Design review: a 69-residue helical minibinder against a haloarchaeal receiver domain

The target is the response regulator receiver domain-containing protein from Haloarculaceae, possibly one domain of a longer chain: MAIEVLVVDEEADVLDITETFLDRQDGLSVTSEMDPERAAERIIDGECDAVVSDLTMPDLNGLELCQRVREAGREVPFFLFTGRDETEIDDSPGKECVTGFVRKGTGTEQYETLAENIRNAVA
The starting binder, a minibinder of 69 residues: SEDEDIDFIVELAYDVLGYPDPEEMREALSDPKNRELVRDVLRILRNPSISEKAIRKILEALADVLFKR

In silico complex, binder last:
């Protein structure tokens, strides 16, 4: 049984690449969503087992998305996947709602790290 | 053709990244186990709006899948 992962990012190229390489990781089944408002609805409706979200999204950022999901009672593992350093959000409202943080990088290590974190959190 | 598609990826990767070796990459991409990966990578690379940054990222990830085990 595969862990259903929802990837949220407003950049189509990023979603395509992330979906392609994260879906290759053992035990994951990946879908994507470009609209964070629709992502919130899908997460709250129970459509995924884990969330991987970009931080910097102008309509509803990744921390706000996490806060909304938690306020609706969903405790789903929620990971930020962003080019920003984790220390940039240390004082941000809602940081405590996320399960973890993975910095965007090069190659496949980022997707391997995401997959390991997801498997550990869902187990 | 599939051969032409593989050649495109190989030449682009070398032009953009300076690696992997084109002959080694062509051989790896020709393996039937990678057929779906080749198709997925091509679809993304053929997006006319794709950025140079995205091209570099997908090619780096592809090279890792093929050679970094």
């Amino acid at each position: 049984m595969a862990i259903e992962v929802l990837v949220v990012d407003e950049e189509a190229d990023v979603l395509d690449i992330t979906e392609t390489f994260l879906d290759r990781q053992d035990g994951l089944s990946v879908t994507s969503e470009m609209d964070p408002e629709r992502a919130a609805e899908r997460i709250i409706d129970g459509e995924c087992d884990a969330v991987v979200s970009d931080l910097t999204m102008p309509d509803l950022n990744g921390l706000e998305l996490c806060q909304r999901v938690r306020e609706a009672g969903r405790e789903v593992p929620f990971f930020l996947f962003t080019g920003r350093d984790e220390t940039e959000i240390d004082d941000s409202p809602g940081k405590e709602c996320v399960t973890g943080f993975v910095r965007k990088g090069t190659g496949t290590e980022q997707y391997e790290t995401l997959a390991e974190n997801i498997r550990n959190a869902v187990a | 053709s599939e051969d032409e598609d593989i050649d495109f990826i190989v030449e682009l990767a070398y032009d953009v990244l300076g690696y992997p070796d084109p002959e080694e990459m062509r051989e790896a991409l020709s393996d039937p186990k990678n057929r779906e990966l080749v198709r997925d990578v091509l679809r993304i690379l053929r997006n006319p709006s794709i950025s140079e940054k995205a091209i570099r990222k997908i090619l780096e990830a592809l090279a890792d899948v093929l050679f970094k085990r």

Every structure and every outcome below is computed, a model's estimate of binding rather than a laboratory measurement. Receiver domains typically act as signalling switches controlled by phosphorylation of an aspartate.

The site on the target combines two helical stretches with a short loop. The first helix offers D13, D16, I17, T20, F21 and R24: a greasy strip of I17 and F21, with acids towards one end and a base at the other. The second offers T108, E109, Y111 and E112, and T106 and G107 lie in the loop just before it. In the starting model, binder helix 3 places L37 against F21 and R24, and I44 against D16 and I17. Helix 4 sets A54 on D13, I58 on I17 and F21, and A61 and V65 on F21. Further along the site, E60 rests on T106, while D64 meets G107 and T108 and hydrogen-bonds to T108, including its backbone.

Trial 1 makes four replacements together: S49Y in a loop, and I58L, A61N and D64Q on helix 4. The set is predicted to impair binding, so the working design stays as it is. L58 covers I17 and F21 just as I58 did, and N61 even adds contacts with T108 and Y111, including a hydrogen bond to Y111. Y49 finds no lasting partner, and Q64 keeps its hydrogen bonds to T108 but no longer packs against that residue. Swapping a charged side chain for a neutral one at 64 may contribute, but the trial cannot separate the four.

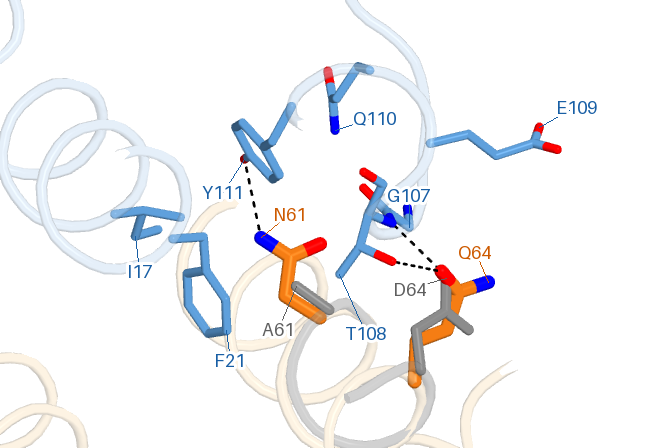
Close-up of A61N and D64Q near target residues F21, G107, T108 and Y111, with the old side chains in gray, the new ones in orange and the target's residues in blue. Only one of the repeated predictions is pictured each time, with dashes for its possible hydrogen bonds; the discussion ignores those that don't recur across predictions.

Trial 2 puts two tyrosines on helix 3, L37Y and R43Y. The pair ranks far worse, and the working design is unchanged. L37 had been packed on the target's F21 and R24, and R43 had lain lightly against D16 and T20. With both tyrosines present, the model no longer settles on a docked arrangement it trusts, so the new contacts cannot be read. Tyrosine is bulkier than leucine and carries a polar group, which may suit the place of L37 poorly, though R43Y shares the blame.

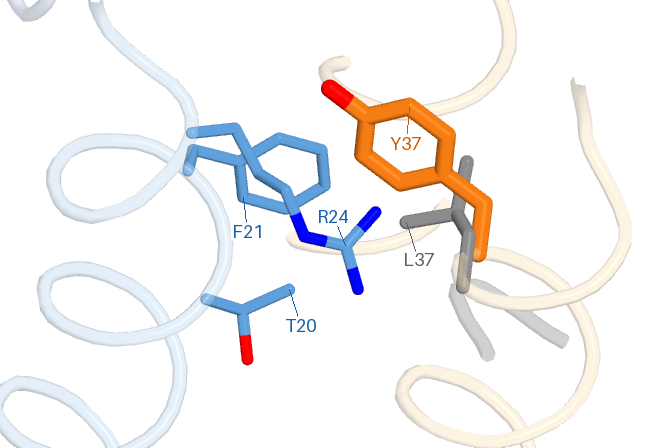
Close-up of L37Y with target residues T20, F21 and R24.

Trial 3 is a single replacement on helix 4, E60K, which reverses a charge. The variant is less likely to bind, by the model, and is not carried forward. Both E60 and K60 pack against the target's T106, so the listed contacts do not explain the drop. Because the replacement turns an acid into a base, an unfavorable change of charge is a reasonable inference, but only that.

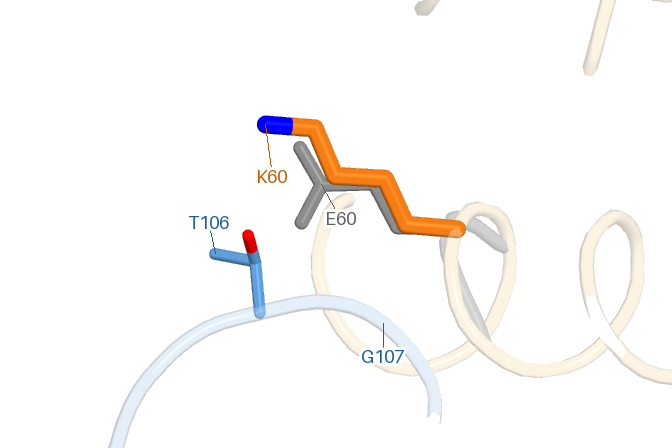
Close-up of E60K with target residues T106 and G107.

Trial 4 tests P20E in a binder loop. Predicted affinity is essentially unchanged, and the earlier design is kept. Neither the proline nor the glutamate has a lasting contact with the target, which fits the flat result: a surface change away from the interface has little to act on directly.

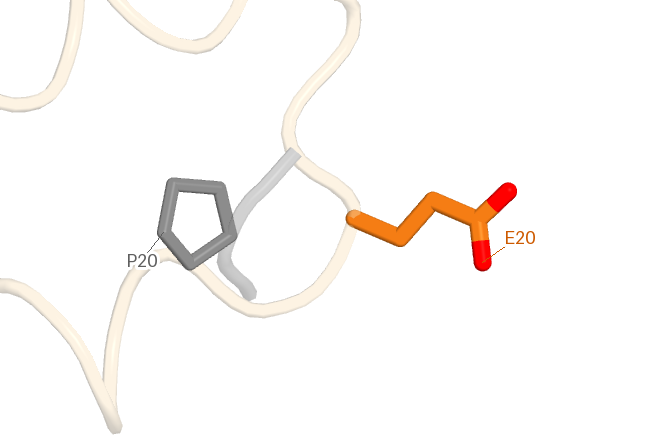
Close-up of P20E, with the old binder laid onto the new pose and no target residue close enough to be drawn.

Trial 5 combines R43F on helix 3, I50K in a loop, A61K on helix 4 and R69F at the tail. Together they greatly impair predicted binding, and the working design stands. Before the change, A61 packed on F21, while R43 and I50 made only light contact with the acidic end of the site; R69 had no steady partner. Afterwards the docking is too uncertain to read. A long, charged lysine is an awkward substitute for a small alanine beside F21, which may be part of the reason, but nothing here isolates it.

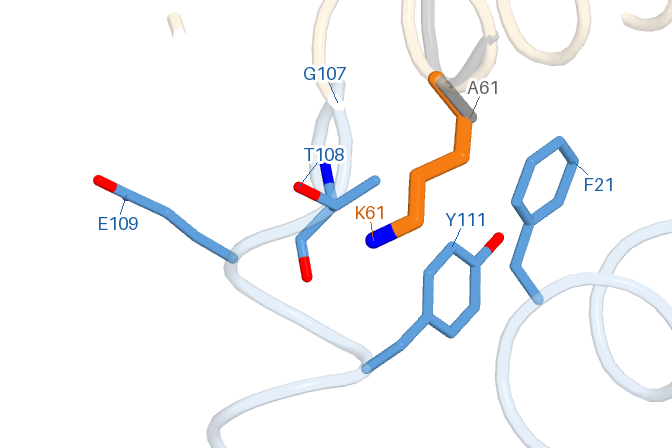
Close-up of A61K, laid onto the earlier design's pose, with target residues F21, G107, T108 and Y111.

Trial 6 changes V41Y on helix 3 and L62K on helix 4. The double variant underperforms badly in silico and is set aside. V41 and L62 each only graze the target's F21 in the working design, yet with both replaced the model has no dependable pose. Placing a charge at 62, near a greasy phenylalanine, is one plausible cost; the larger, more polar side chain at 41 is another.

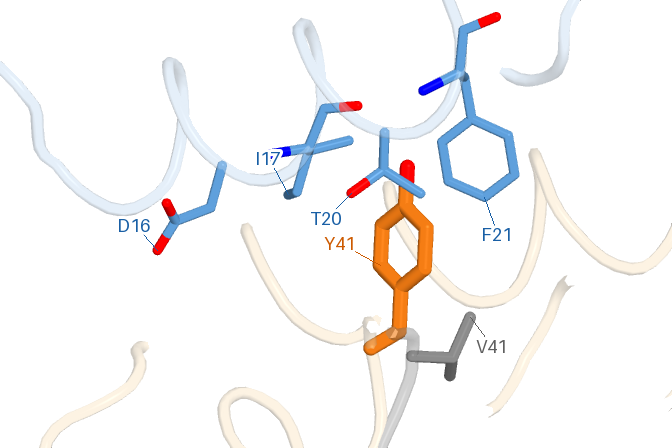
Close-up of V41Y, laid onto the earlier design's pose, with target residues D16, I17, T20 and F21.

Trial 7 pairs N47D in a loop with D64E on helix 4. Predicted affinity falls sharply, and neither replacement is retained. D47 brings a negative charge close to the target's D16, where N47 had lightly touched D13; repulsion between the acids is a likely contributor. E64 keeps the hydrogen bonds to T108 and the packing on G107, but loses its packing on T108. Elsewhere, I44 lets go of I17. The result belongs to the pair, so the longer acid at 64 cannot be judged alone.

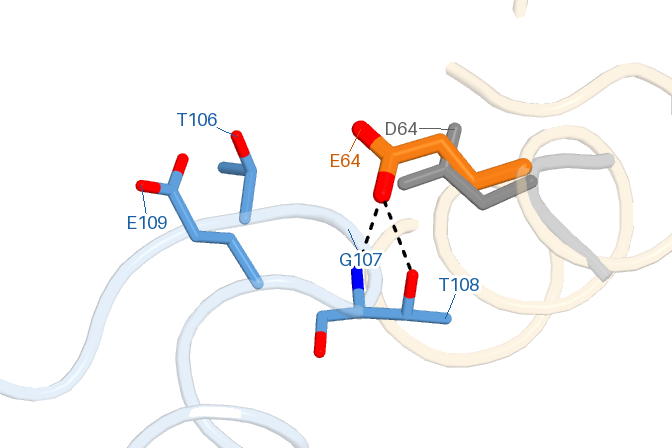
Close-up of D64E with target residues T106, G107, T108 and E109.

Trial 8 is N34Y, a single replacement on helix 3. It is predicted to improve binding and becomes the working design. N34 had no lasting contact with the target, whereas Y34 lightly touches R24. An aromatic ring can sit favorably beside an arginine, which may account for the gain, although the contact is slender.

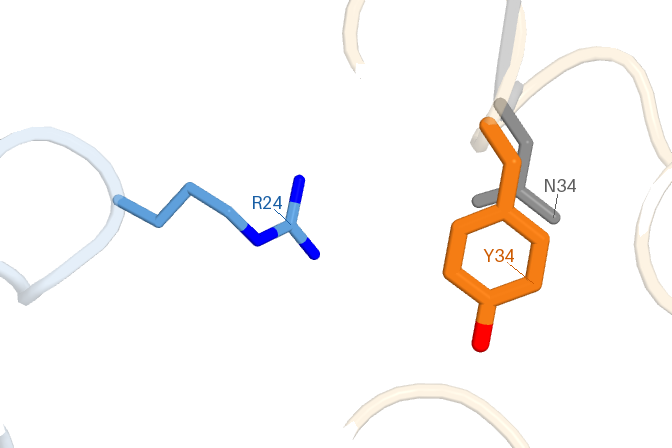
Close-up of N34Y with target residue R24.

Trial 9, built on the Y34 design, combines L37W on helix 3 with I58G on helix 4. The pair ranks far worse, and the working design is kept. L37 covers F21 and R24, and I58 covers I17 and F21, so both replacements alter the greasy center. Glycine has no side chain with which to fill the place of I58, a probable loss, while tryptophan is much larger than leucine. The model offers no reliable pose that would tell the two effects apart.

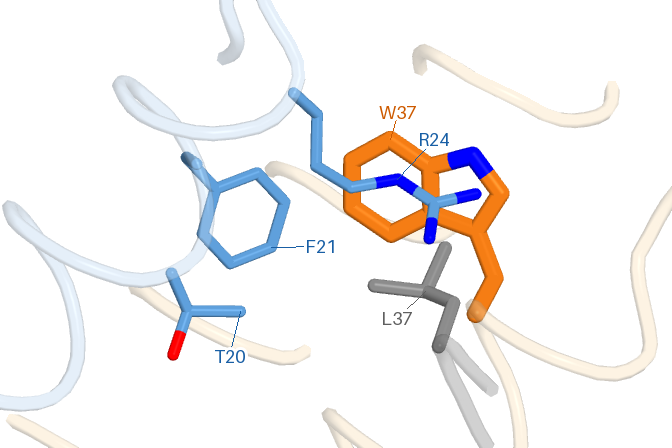
Close-up of L37W with target residues T20, F21 and R24.

Trial 10 tries L37Q on helix 3 together with S51N in a loop. Binding is predicted to be much weaker, and the working design does not change. L37 had packed on F21 and R24, and S51 had brushed D13. The new arrangement is not trustworthy enough to assign contacts. Exchanging a greasy side chain for a polar one next to F21 is a sensible suspect, with S51N as a possible accomplice.

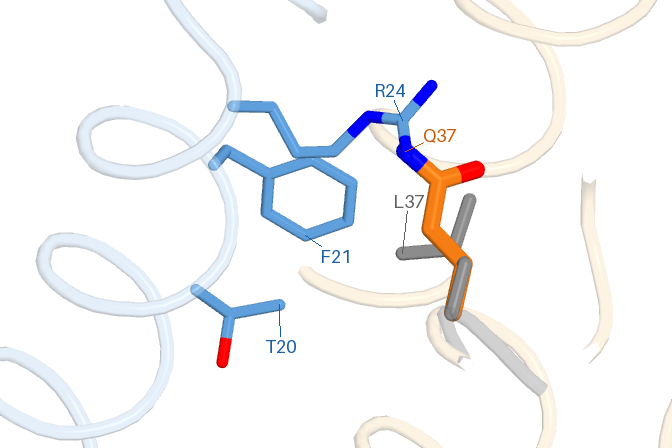
Close-up of L37Q, laid onto the earlier design's pose, with target residues T20, F21 and R24.

Trial 11 changes K57H and V65W, both on helix 4. The variant is predicted to bind less well and is not adopted. W65 reaches more of the target than V65 did, adding R24 and T108 to F21, and D40 gains a salt bridge with R24. Against that, H57 loses the hydrogen bond K57 made to the backbone of G105, and I58 gives up F21. The added contacts evidently do not compensate in the model; the bulk of tryptophan may disturb its surroundings.

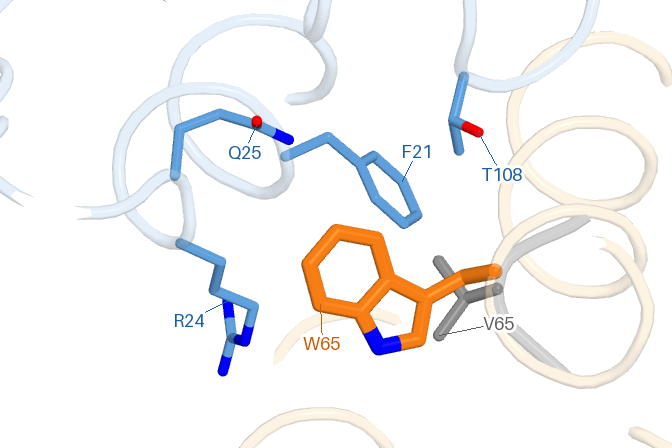
Close-up of V65W with target residues F21, R24 and T108.

Trial 12 makes one loop replacement, I50M. It ranks worse, so I50 remains in the working design. M50 packs on the target's D13 more firmly than I50 did, which makes the contacts a poor guide to the result. One possible reason is that a flexible, greasy side chain gains little from an acidic neighbor.

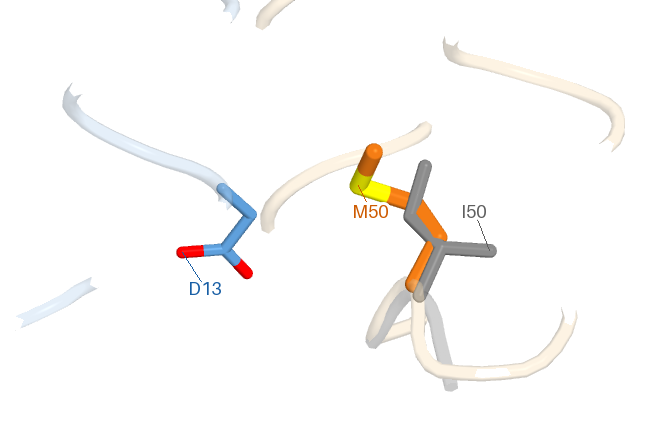
Close-up of I50M with target residue D13.

Trial 13 joins E60R and L62M on helix 4. The pair strongly impairs predicted binding, and the working design remains in place. R60 still packs on T106, as E60 did, and M62 still grazes F21, as L62 did. The contacts therefore leave the large drop unexplained. As with E60K, the acid at 60 has become a base, consistent with an unfavorable charge change, but L62M may also matter.

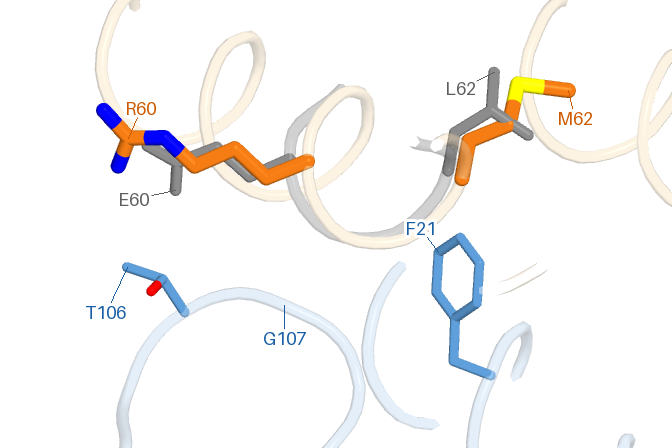
Close-up of E60R and L62M with target residues F21, T106 and G107.

Trial 14 brings back I50M, now alongside K57T on helix 4. The combination outperforms the working design in silico and replaces it. M50 again packs on D13. T57 gives up the hydrogen bond K57 made to the backbone of G105 and instead packs on I17. Since I50M alone ranked worse on the same background, K57T must supply the improvement when M50 is present; a smaller, uncharged side chain plausibly suits I17 better. K57T without M50 is untested.

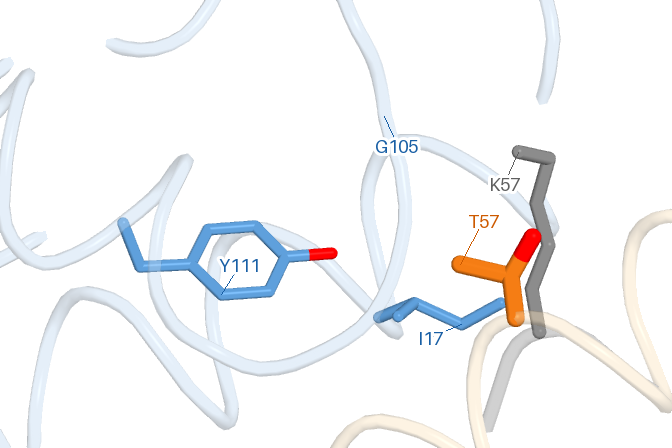
Close-up of K57T with target residues I17, G105 and Y111.

Trial 15 uses L37W on helix 3 and D64S on helix 4. The model rates this pair far less likely to bind, and the working design holds. D64 had packed on G107 and T108 and hydrogen-bonded to T108; L37 had covered F21 and R24. No dependable pose shows what replaces those contacts. Serine is shorter than aspartate and uncharged, so a weaker hold on T108 is plausible, but L37W is an equally open explanation.

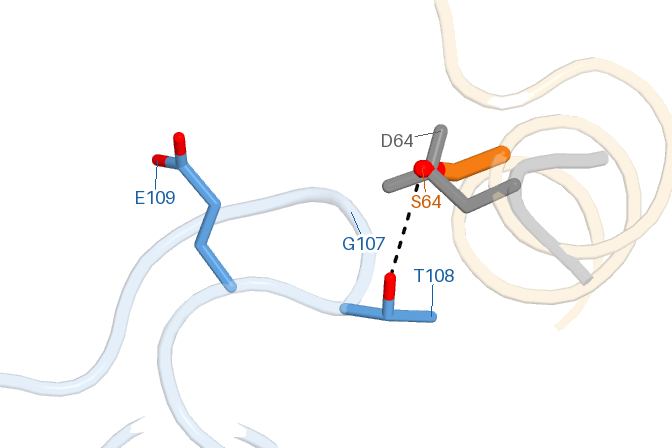
Close-up of D64S with target residues G107, T108 and E109.

Trial 16 tests L37M by itself. Predicted affinity decreases sharply, and L37 stays. M37 still packs on R24 but loses F21. This is the cleanest evidence at the position: even a greasy side chain of similar size is a poor substitute, perhaps because the more flexible methionine covers F21 less well.

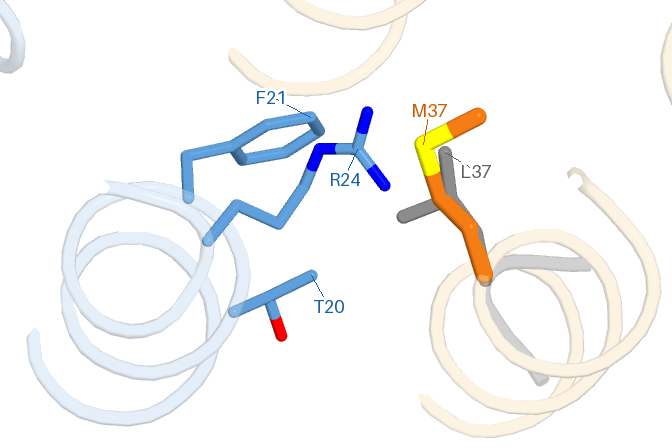
Close-up of L37M with target residues T20, F21 and R24.

Trial 17 groups I44V on helix 3, S49D in a loop, and T57V and E60L on helix 4. As a set they rank far worse, and none is carried forward. V44 keeps D16 but loses I17, in line with its shorter side chain. D49 has no steady partner, V57 still packs on I17, and L60 still packs on T106. The salt bridge between the binder's K68 and the target's E112 also disappears. Several losses coincide, so no single replacement can be held responsible.

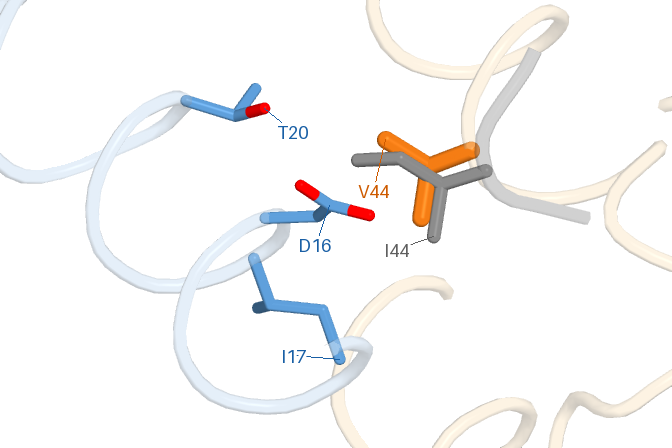
Close-up of I44V with target residues D16, I17 and T20.

Trial 18 combines I44M on helix 3, I58L and L62F on helix 4, and R69T at the tail. Together they are predicted to improve binding, and the set becomes the working design. M44 holds D16 and I17 and adds T20, which its longer side chain may help it reach. L58 retains I17 and F21, F62 only skims F21, and T69 has no lasting contact. S51, itself unchanged, now hydrogen-bonds to D13, including through its own backbone. The credit belongs to the group.

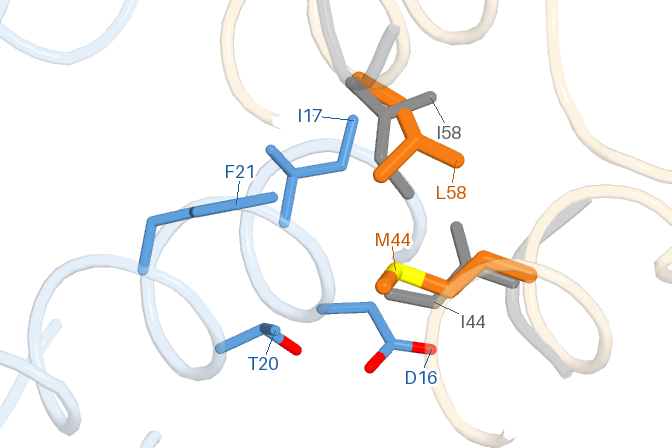
Close-up of I44M and I58L with target residues D16, I17, T20 and F21.

Trial 19 replaces L29A on helix 2 and I55K on helix 4. The result is level with the working design, which is therefore kept. Neither position has a steady target contact before or after. M50 gains packing on I17, but this brings no clear predicted benefit. Distance from the interface is the simplest explanation for the small effect.

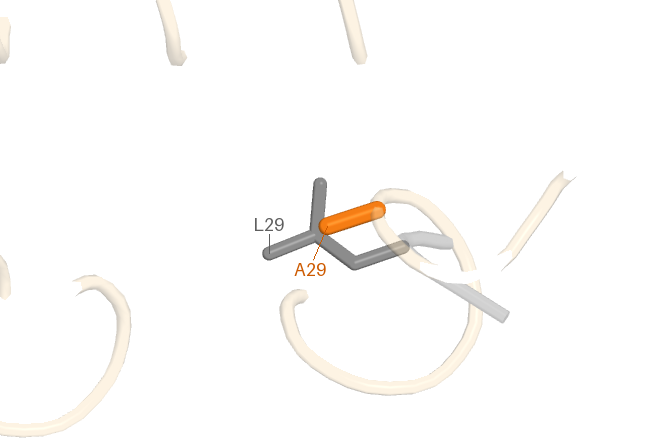
Close-up of L29A, with no target residue close enough to be drawn.

The best design overall is the one set by trial 18, predicted to bind far better than the start. It carries N34Y, I44M, I50M, K57T, I58L, L62F and R69T: SEDEDIDFIVELAYDVLGYPDPEEMREALSDPKYRELVRDVLRMLRNPSMSEKAIRTLLEAFADVLFKT

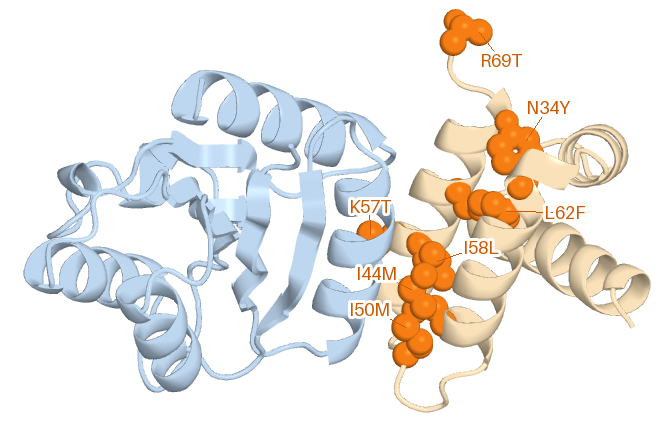
The whole final complex, with the target in pale blue, the binder in pale orange and the side chains that differ from the start as orange spheres.

For this target, the predictions favor a greasy core over I17 and F21, framed by polar contacts. L37 is the clearest requirement: methionine alone is strongly unfavorable, and tyrosine, tryptophan and glutamine all appear in sharply losing pairs. Leucine at 58 and methionine at 44 belong to a winning group and cover the strip well, though neither is proven individually. At 57, threonine against I17 is favored when M50 is present; M50 without it is not. Small A61 and V65 sit on F21 in the best model, and the larger or more polar side chains tried there all came in losing sets.

Around that core, the predictions favor keeping E60 near T106, since lysine alone is unfavorable and arginine and leucine occur only in losing combinations. D64 is best left as aspartate: glutamine, glutamate and serine all accompany losses, though never alone. Y34 beside R24 is a supported addition. Near D13 and D16, extra acids look risky, while R43 and K68 form salt bridges with D16 and E112 in the final model and S51 hydrogen-bonds to D13. Positions 20, 29 and 55, away from the contacts, appear tolerant of the changes tried. Above all, more contact does not reliably mean better predicted binding: M50 alone and the W65 variant both touch more of the target and rank worse.